# A nanobody against a Cytophagales plasmid stabilization protein

The target, a plasmid stabilization system protein from Cytophagales, presents a largely helical site where hydrophobic side chains lie among glutamates. A binder has to cover the nonpolar surface without burying acidic groups that lack a partner. All structures and binding changes described here are computed, not measured in the lab.

Target sequence: MQYHFEVKEEAADEISDAFTWYEGQKEGLGVEFVNLLEGYFNRITENPLLYPIGSGEERVAVLKRFPYKVVYGIEKETIVVYAVFHTSRNPEDLER

Starting nanobody: EVQLVESGGGLVQAGGSLRLSCVASGITFSKDTLAWYRQPPGNERDWVATIFSFLTFYADSVKGRFTVSRDNAKNTLYLQMNSLEPEDTATYYCWDYNSNIWGQGTLVTVSS

This is the structural model for those sequences.
């Protein structure tokens, strides 16, 4: 029932890059992005199976308002966010 | 009344350290997304650092030198600034995204 929640270093770097880019576009926009992203992380934590399988056993949540998606999976009792990247990326990047 | 009050600014020599504080009243920080911004003299306001849930983010220019943290019991946001450079001279502002409230700012001057 209770899952641990982990964000892989690569995913954390991707979030940081997106944040920096949006903040450079408009003051506060990066903060809006991570606030929306937190809502997705909370929903995933409450129901890890909520979002559809994208590739293999990995699940994909597509963000509203921002052209990004979250790739995550479940490893035992831990939800692991593998990637957070732009939706226009090649689908093969989900296999990393 | 909702207020954010920064403190801890001042004059410091290059290579020195300062810790800025931002105390909130009228709201509780504990779940908010919080940020530090700075405005160098004669320049536009720049982002410095953000604390969001269990993640922290830093501008490249301060990464490795500055650390953002919060103490929910004291309803306070901190910015630990180490290895200060003259280019860090600015008025530093804290911002609570959730309430869209800014502090009045605290001036940091780094001398050579």

Residues are numbered sequentially along each chain, not by an antibody scheme. Initially, the nanobody's CDR2 loop covers a hydrophobic stretch that includes target Ile15, Phe19 and Val34, while CDR1 and CDR3 meet target Val31 and Asn35. Framework residues also reach target Glu23 and Glu27. Each step makes one replacement in the working design, the best sequence so far.

## Around target Phe19, Val31 and Asn35

The first step, T50E, replaces a CDR2 threonine that packs against target Phe19. Predicted affinity is lower, and the threonine stays. The model cannot place the variant reliably; a longer, charged side chain probably fits poorly beside an aromatic ring on an already acidic surface.

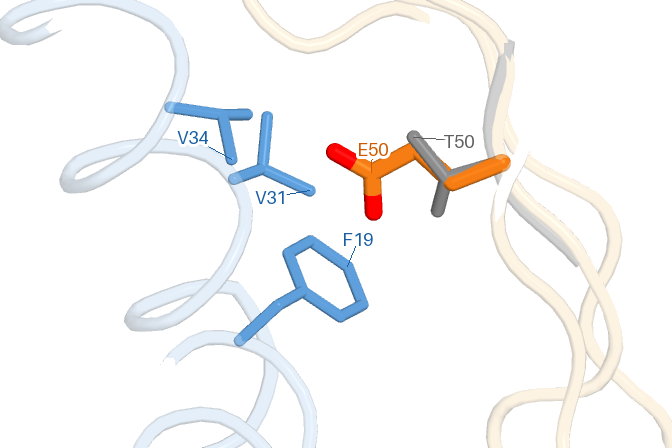
T50E is laid onto the earlier pose near target Phe19, Val31 and Val34, with the old side chain gray, the new one orange and target residues blue. The close-ups each come from a single predicted structure, whose polar contacts are dashed; some don't hold up in repeat predictions, and the text doesn't count them.

T50M puts a flexible, nonpolar side chain at the same contact with Phe19. It is predicted to destabilize the complex and is dropped. Again no dependable pose emerges. Since glutamate and methionine are both longer than threonine, limited room may explain both results.

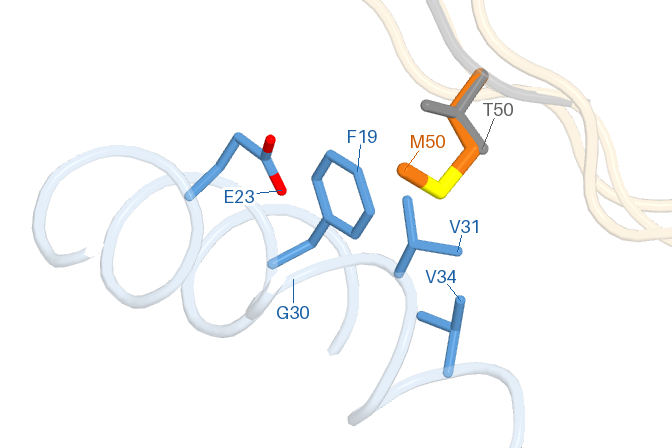
T50M is laid onto the earlier pose near target Phe19, Glu23, Val31 and Val34.

In CDR1, Thr33 touches target Val31 and hydrogen-bonds to target Asn35. With T33W, predicted affinity falls, so Thr33 remains. The binding geometry becomes uncertain, plausibly because an indole is too large for the space a threonine fills.

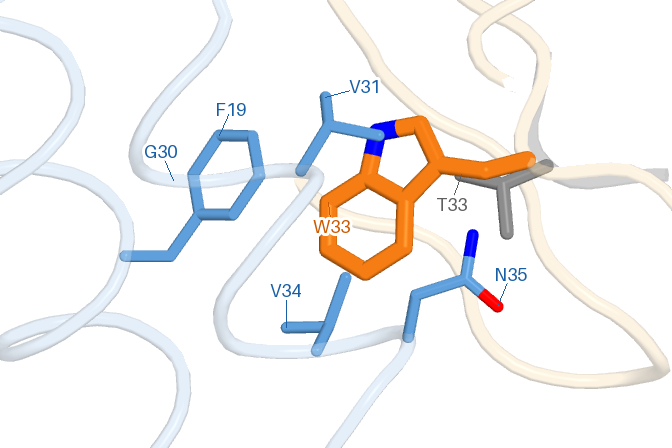
T33W is laid onto the earlier pose near target Val31, Val34 and Asn35.

Y97E changes the CDR3 tyrosine that lies across target Val31, Glu32 and Asn35. The complex is predicted to be less stable, and the tyrosine is retained. There is no reliable pose to inspect, but losing a broad ring and bringing a negative charge near Glu32 are both likely costs.

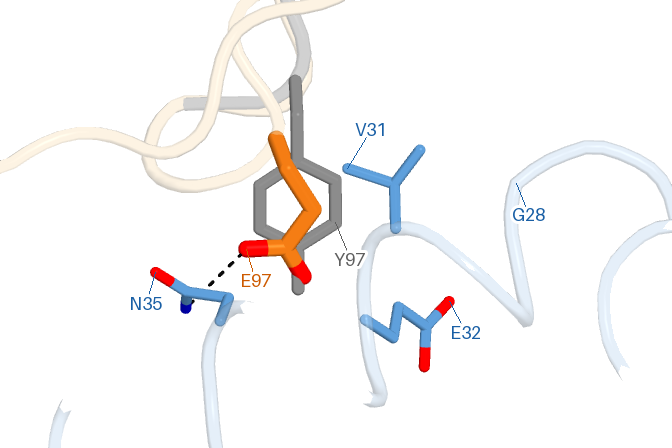
Y97E is shown with target Gly28, Val31, Glu32 and Asn35.

## CDR2 and the hydrophobic stretch

The next step, F57I, replaces a CDR2 ring that contacts target Ile15, Ser16 and Val34. Predicted affinity is higher, and Ile57 enters the working design. It packs on Ser16 and Phe19, while binder Phe52 gains Phe19 and binder Phe54 gains Val34 and Glu38. A few contacts disappear, including that of Thr50 with Phe19. The more compact hydrophobe may let the loop settle differently.

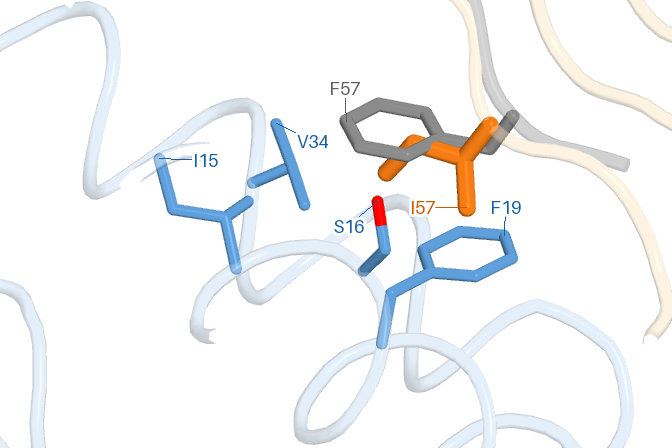
F57I is shown with target Ile15, Ser16, Phe19 and Val34.

Binder Phe54 now rests against target Val34, Glu38 and Phe41. F54M is predicted to stabilize the complex greatly and is carried forward. Methionine reaches target Phe5 instead. Binder Thr50 regains Phe19, Ser53 trades a hydrogen bond to Glu38 for packing against it, and framework Tyr37 bonds to the backbone of target Gly28. A flexible chain may allow better seating overall, although the mixed gains and losses do not establish a cause.

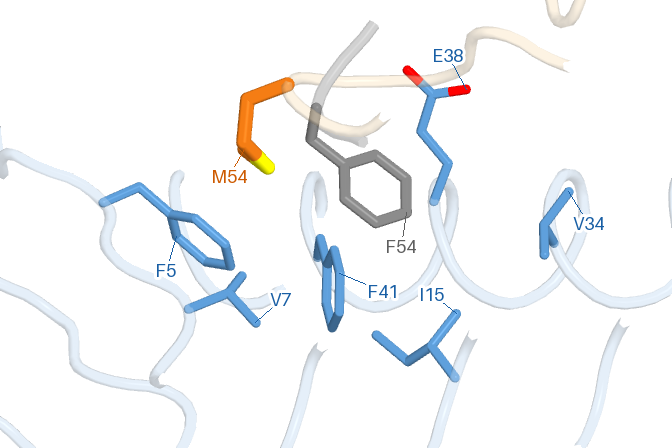
F54M is shown with target Phe5, Val34, Glu38 and Phe41.

I57T introduces a smaller, more polar side chain where isoleucine packs on target Ser16 and Phe19. Predicted affinity drops sharply, so Ile57 stays. Threonine only grazes Phe19, and binder Thr50 loses that ring. Binder Phe52 picks up Phe19, Val31 and Asn35, but this apparently cannot compensate for the lost nonpolar cover.

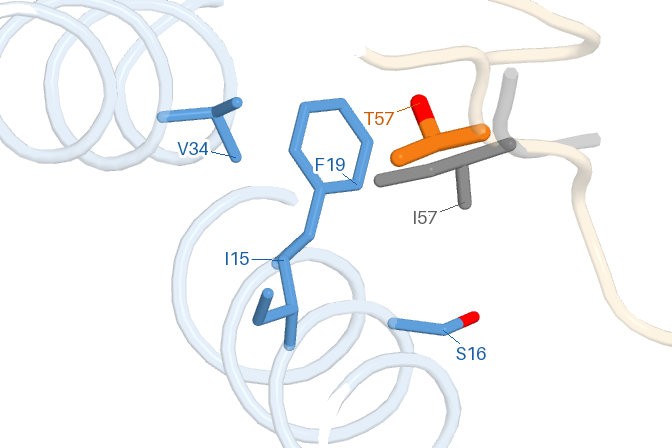
I57T is shown with target Ile15, Ser16, Phe19 and Val34.

## CDR1 and CDR2, from target Ser16 to Glu38

Binder Lys31, in CDR1, makes only glancing contact with target Glu38. K31L lowers predicted affinity and is not kept. Leucine finds no consistent partner on the target. The lysine may contribute through longer-range attraction to the acidic surface, which a neutral side chain cannot supply.

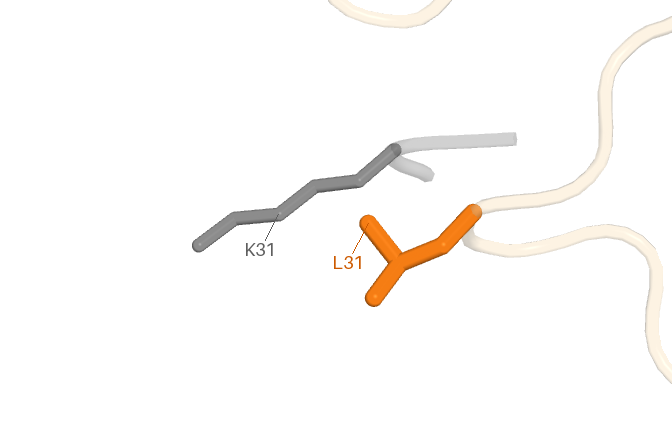
K31L is shown with no target residue close enough to be drawn.

F52H changes a CDR2 phenylalanine that packs on target Val34. The replacement is predicted to destabilize the complex severely, and Phe52 is retained. Histidine leaves Val34 and hydrogen-bonds to Asn35 and Glu38, while binder Ser53 and the Met54 backbone also bond to Glu38. These bonds must compete with water and probably do not repay the lost hydrophobic contact.

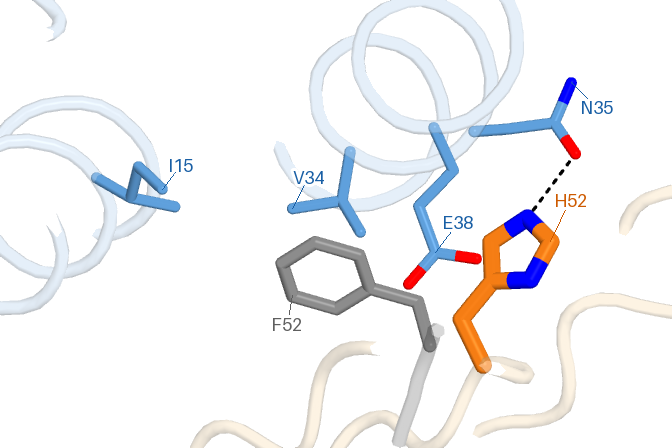
F52H is shown with target Ile15, Val34, Asn35 and Glu38.

I57G removes the side chain that meets target Ser16 and Phe19. Predicted affinity is much lower, and the working design is unchanged. Glycine keeps just a trace of contact with Phe19, suggesting that this position needs enough nonpolar volume to cover the ring.

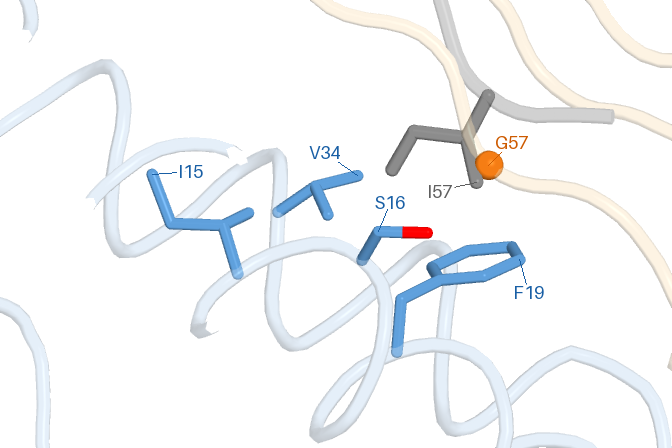
I57G is shown with target Ile15, Ser16, Phe19 and Val34.

At this stage, binder Thr33 packs on target Val31 and Asn35 and hydrogen-bonds to Asn35 and Glu38. T33V, which exchanges its hydroxyl for a methyl, leaves predicted affinity about the same and is not adopted. Valine keeps only Val31, and the pose shifts: binder Tyr37 loses its contacts with Glu23, Glu27 and Gly28, while Phe52 gains Phe19 and Val31. The hydroxyl seems dispensable when the shape is preserved, though the shift complicates that reading.

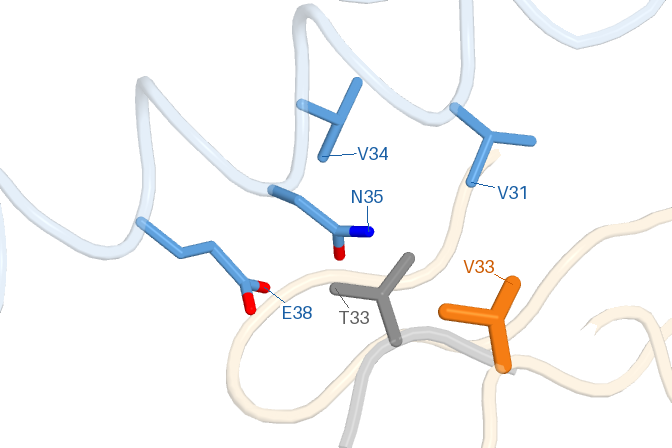
T33V is shown with target Val31, Val34, Asn35 and Glu38.

Binder Ser53, in CDR2, packs on target Glu38 and bonds to it through the backbone. With S53H, predicted affinity falls steeply, so this replacement is set aside. Histidine still touches Glu38, as Phe52 now does, but the backbone bond is gone. The ring may crowd a closely fitted part of the loop.

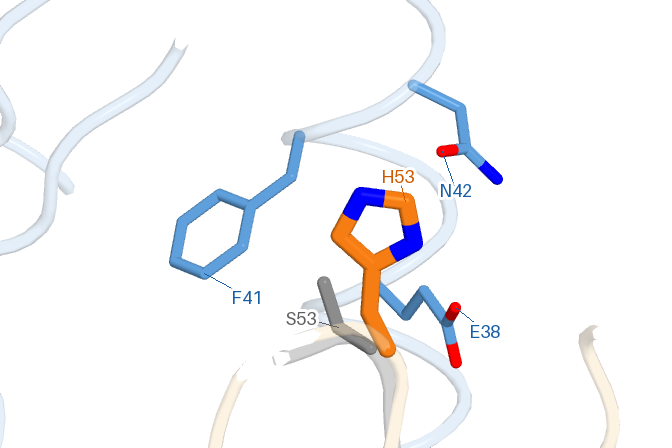
S53H is shown with target Glu38, Phe41 and Asn42.

I57R places a long, positive side chain at the contact with target Ser16 and Phe19. It is predicted to destabilize the complex strongly and is discarded. The model settles on no trustworthy pose. Although the target is acidic, this particular spot appears to need a compact hydrophobe.

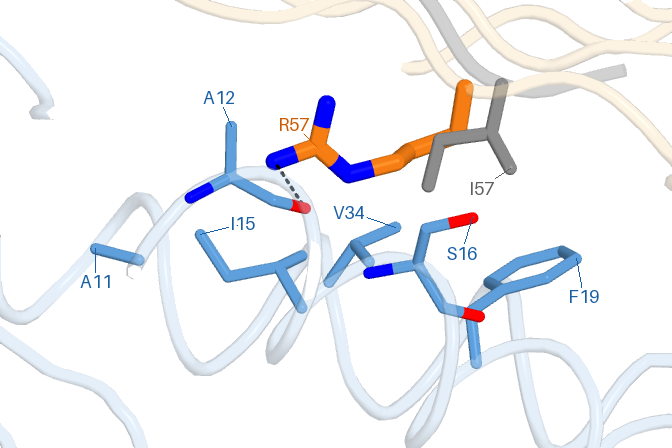
I57R is shown with target Ala12, Ile15, Ser16 and Phe19.

## The CDR2 tip and its neighbors

S53G removes the serine side chain, at the position that packs on and bonds to target Glu38. Predicted affinity rises, and Gly53 joins the working design. Glycine scarcely contacts Glu38, so new contacts do not explain the gain. Together with the histidine result, this suggests that the loop benefits from less bulk or more backbone freedom here.

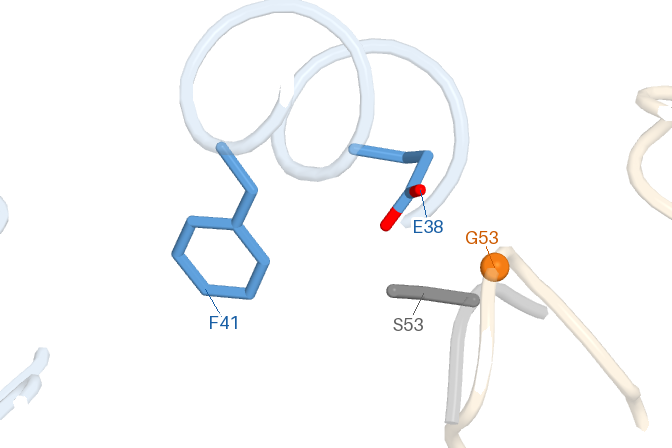
S53G is shown with target Glu38 and Phe41.

Binder Leu55 packs against Val7, on a target strand. L55T brings a large loss of predicted affinity, and leucine is kept. Threonine merely brushes Val7 and Phe41. Contacts appear elsewhere, including a bond from the Gly53 backbone to Glu38, but the shorter, more polar side chain probably leaves this hydrophobic edge poorly covered.

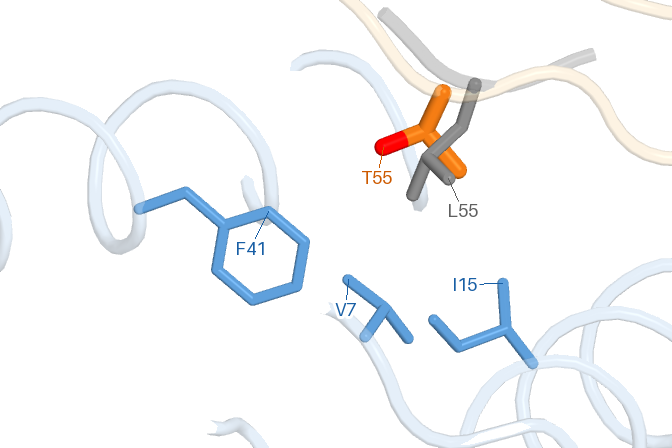
L55T is shown with target Val7, Ile15 and Phe41.

T33N replaces the threonine that now packs on and hydrogen-bonds to target Asn35. The complex is predicted to be far less stable, so Thr33 stays. No convincing pose is found. With valine tolerated but asparagine and tryptophan not, a small beta-branched shape seems more important than the ability to hydrogen-bond.

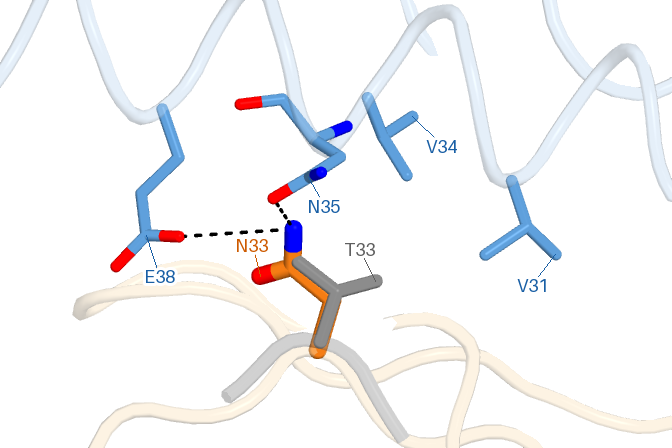
T33N is shown with target Val31, Val34, Asn35 and Glu38.

F52W enlarges the ring that now contacts target Ile15 and Val34. Predicted affinity is far lower, and Phe52 remains. Tryptophan keeps both partners, adds Leu37, Glu38 and Phe41, and hydrogen-bonds to Glu38 and the Val34 backbone. These contacts do not explain the loss. Strain is possible, as is a cost of burying a polar ring nitrogen, which histidine also carries.

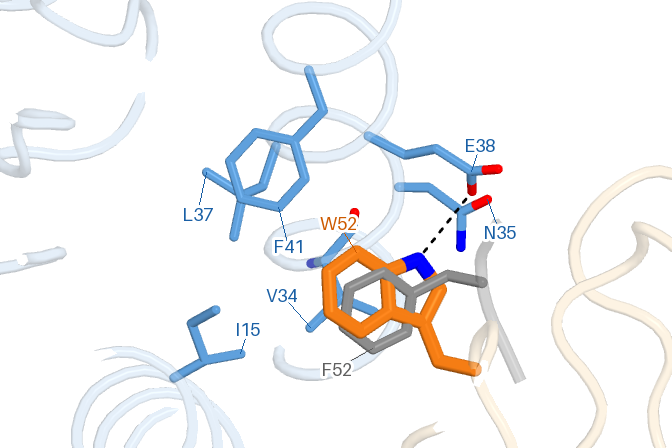
F52W is shown with target Ile15, Val34, Leu37, Glu38 and Phe41.

I57T is then tried with Gly53 present, isoleucine still contacting target Ser16 and Phe19. Once more it is predicted to destabilize the complex greatly and is not kept. Threonine packs on Phe19 this time but misses Ser16, so touching the ring is apparently not enough without isoleucine's nonpolar bulk.

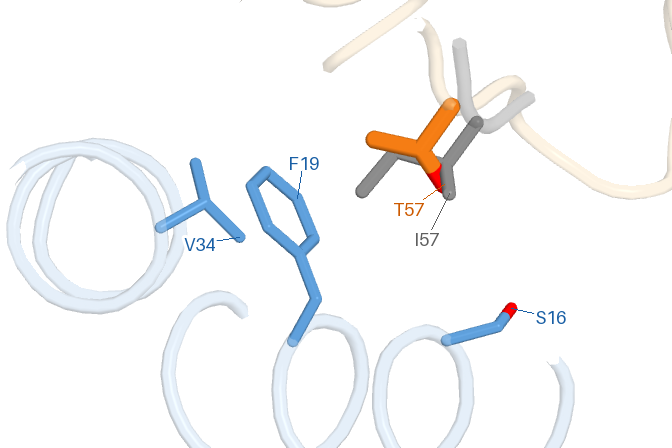
I57T is shown with target Ser16, Phe19 and Val34.

## The resulting interface

The best design overall carries S53G+F54M+F57I, all in CDR2. Its predicted affinity is much higher than that of the starting nanobody, and its interface is modelled with confidence.

Final sequence: EVQLVESGGGLVQAGGSLRLSCVASGITFSKDTLAWYRQPPGNERDWVATIFGMLTIYADSVKGRFTVSRDNAKNTLYLQMNSLEPEDTATYYCWDYNSNIWGQGTLVTVSS

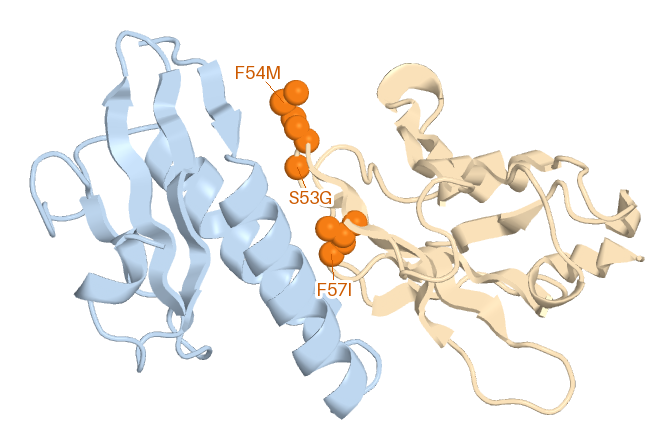
The final complex is shown with the target pale blue, the binder pale orange and the side chains that differ from the start as orange spheres.

## What this target wants from a binder

The predictions favor closely sized hydrophobic side chains in CDR2: Phe52 against target Ile15 and Val34, Leu55 against Val7, and Ile57 against Ser16 and Phe19. They also favor glycine at binder position 53 and methionine over phenylalanine at 54, although neither makes a firm contact in the final model. Binder positions 33 and 50 suit short side chains, with threonine meeting target Asn35 and Phe19, respectively. Tyr97 is preferred to glutamate over target Val31, Glu32 and Asn35, and Lys31 to leucine at the acidic rim.

Other modelled contacts are untested by replacement. Binder Tyr37 bonds to target Glu23 and Gly28, Arg45 forms a salt bridge with Glu27, Trp47 covers Phe19 and Glu23, Trp95 covers Gly28 and Val31, and Asn98 bonds to Asn35.

The predictions argue against added bulk at binder positions 33, 50, 52 and 53, and against polar or charged substitutes on the hydrophobic stretch. Extra hydrogen bonds to target Glu38 are a poor guide, since several variants that gain them have much lower predicted affinity.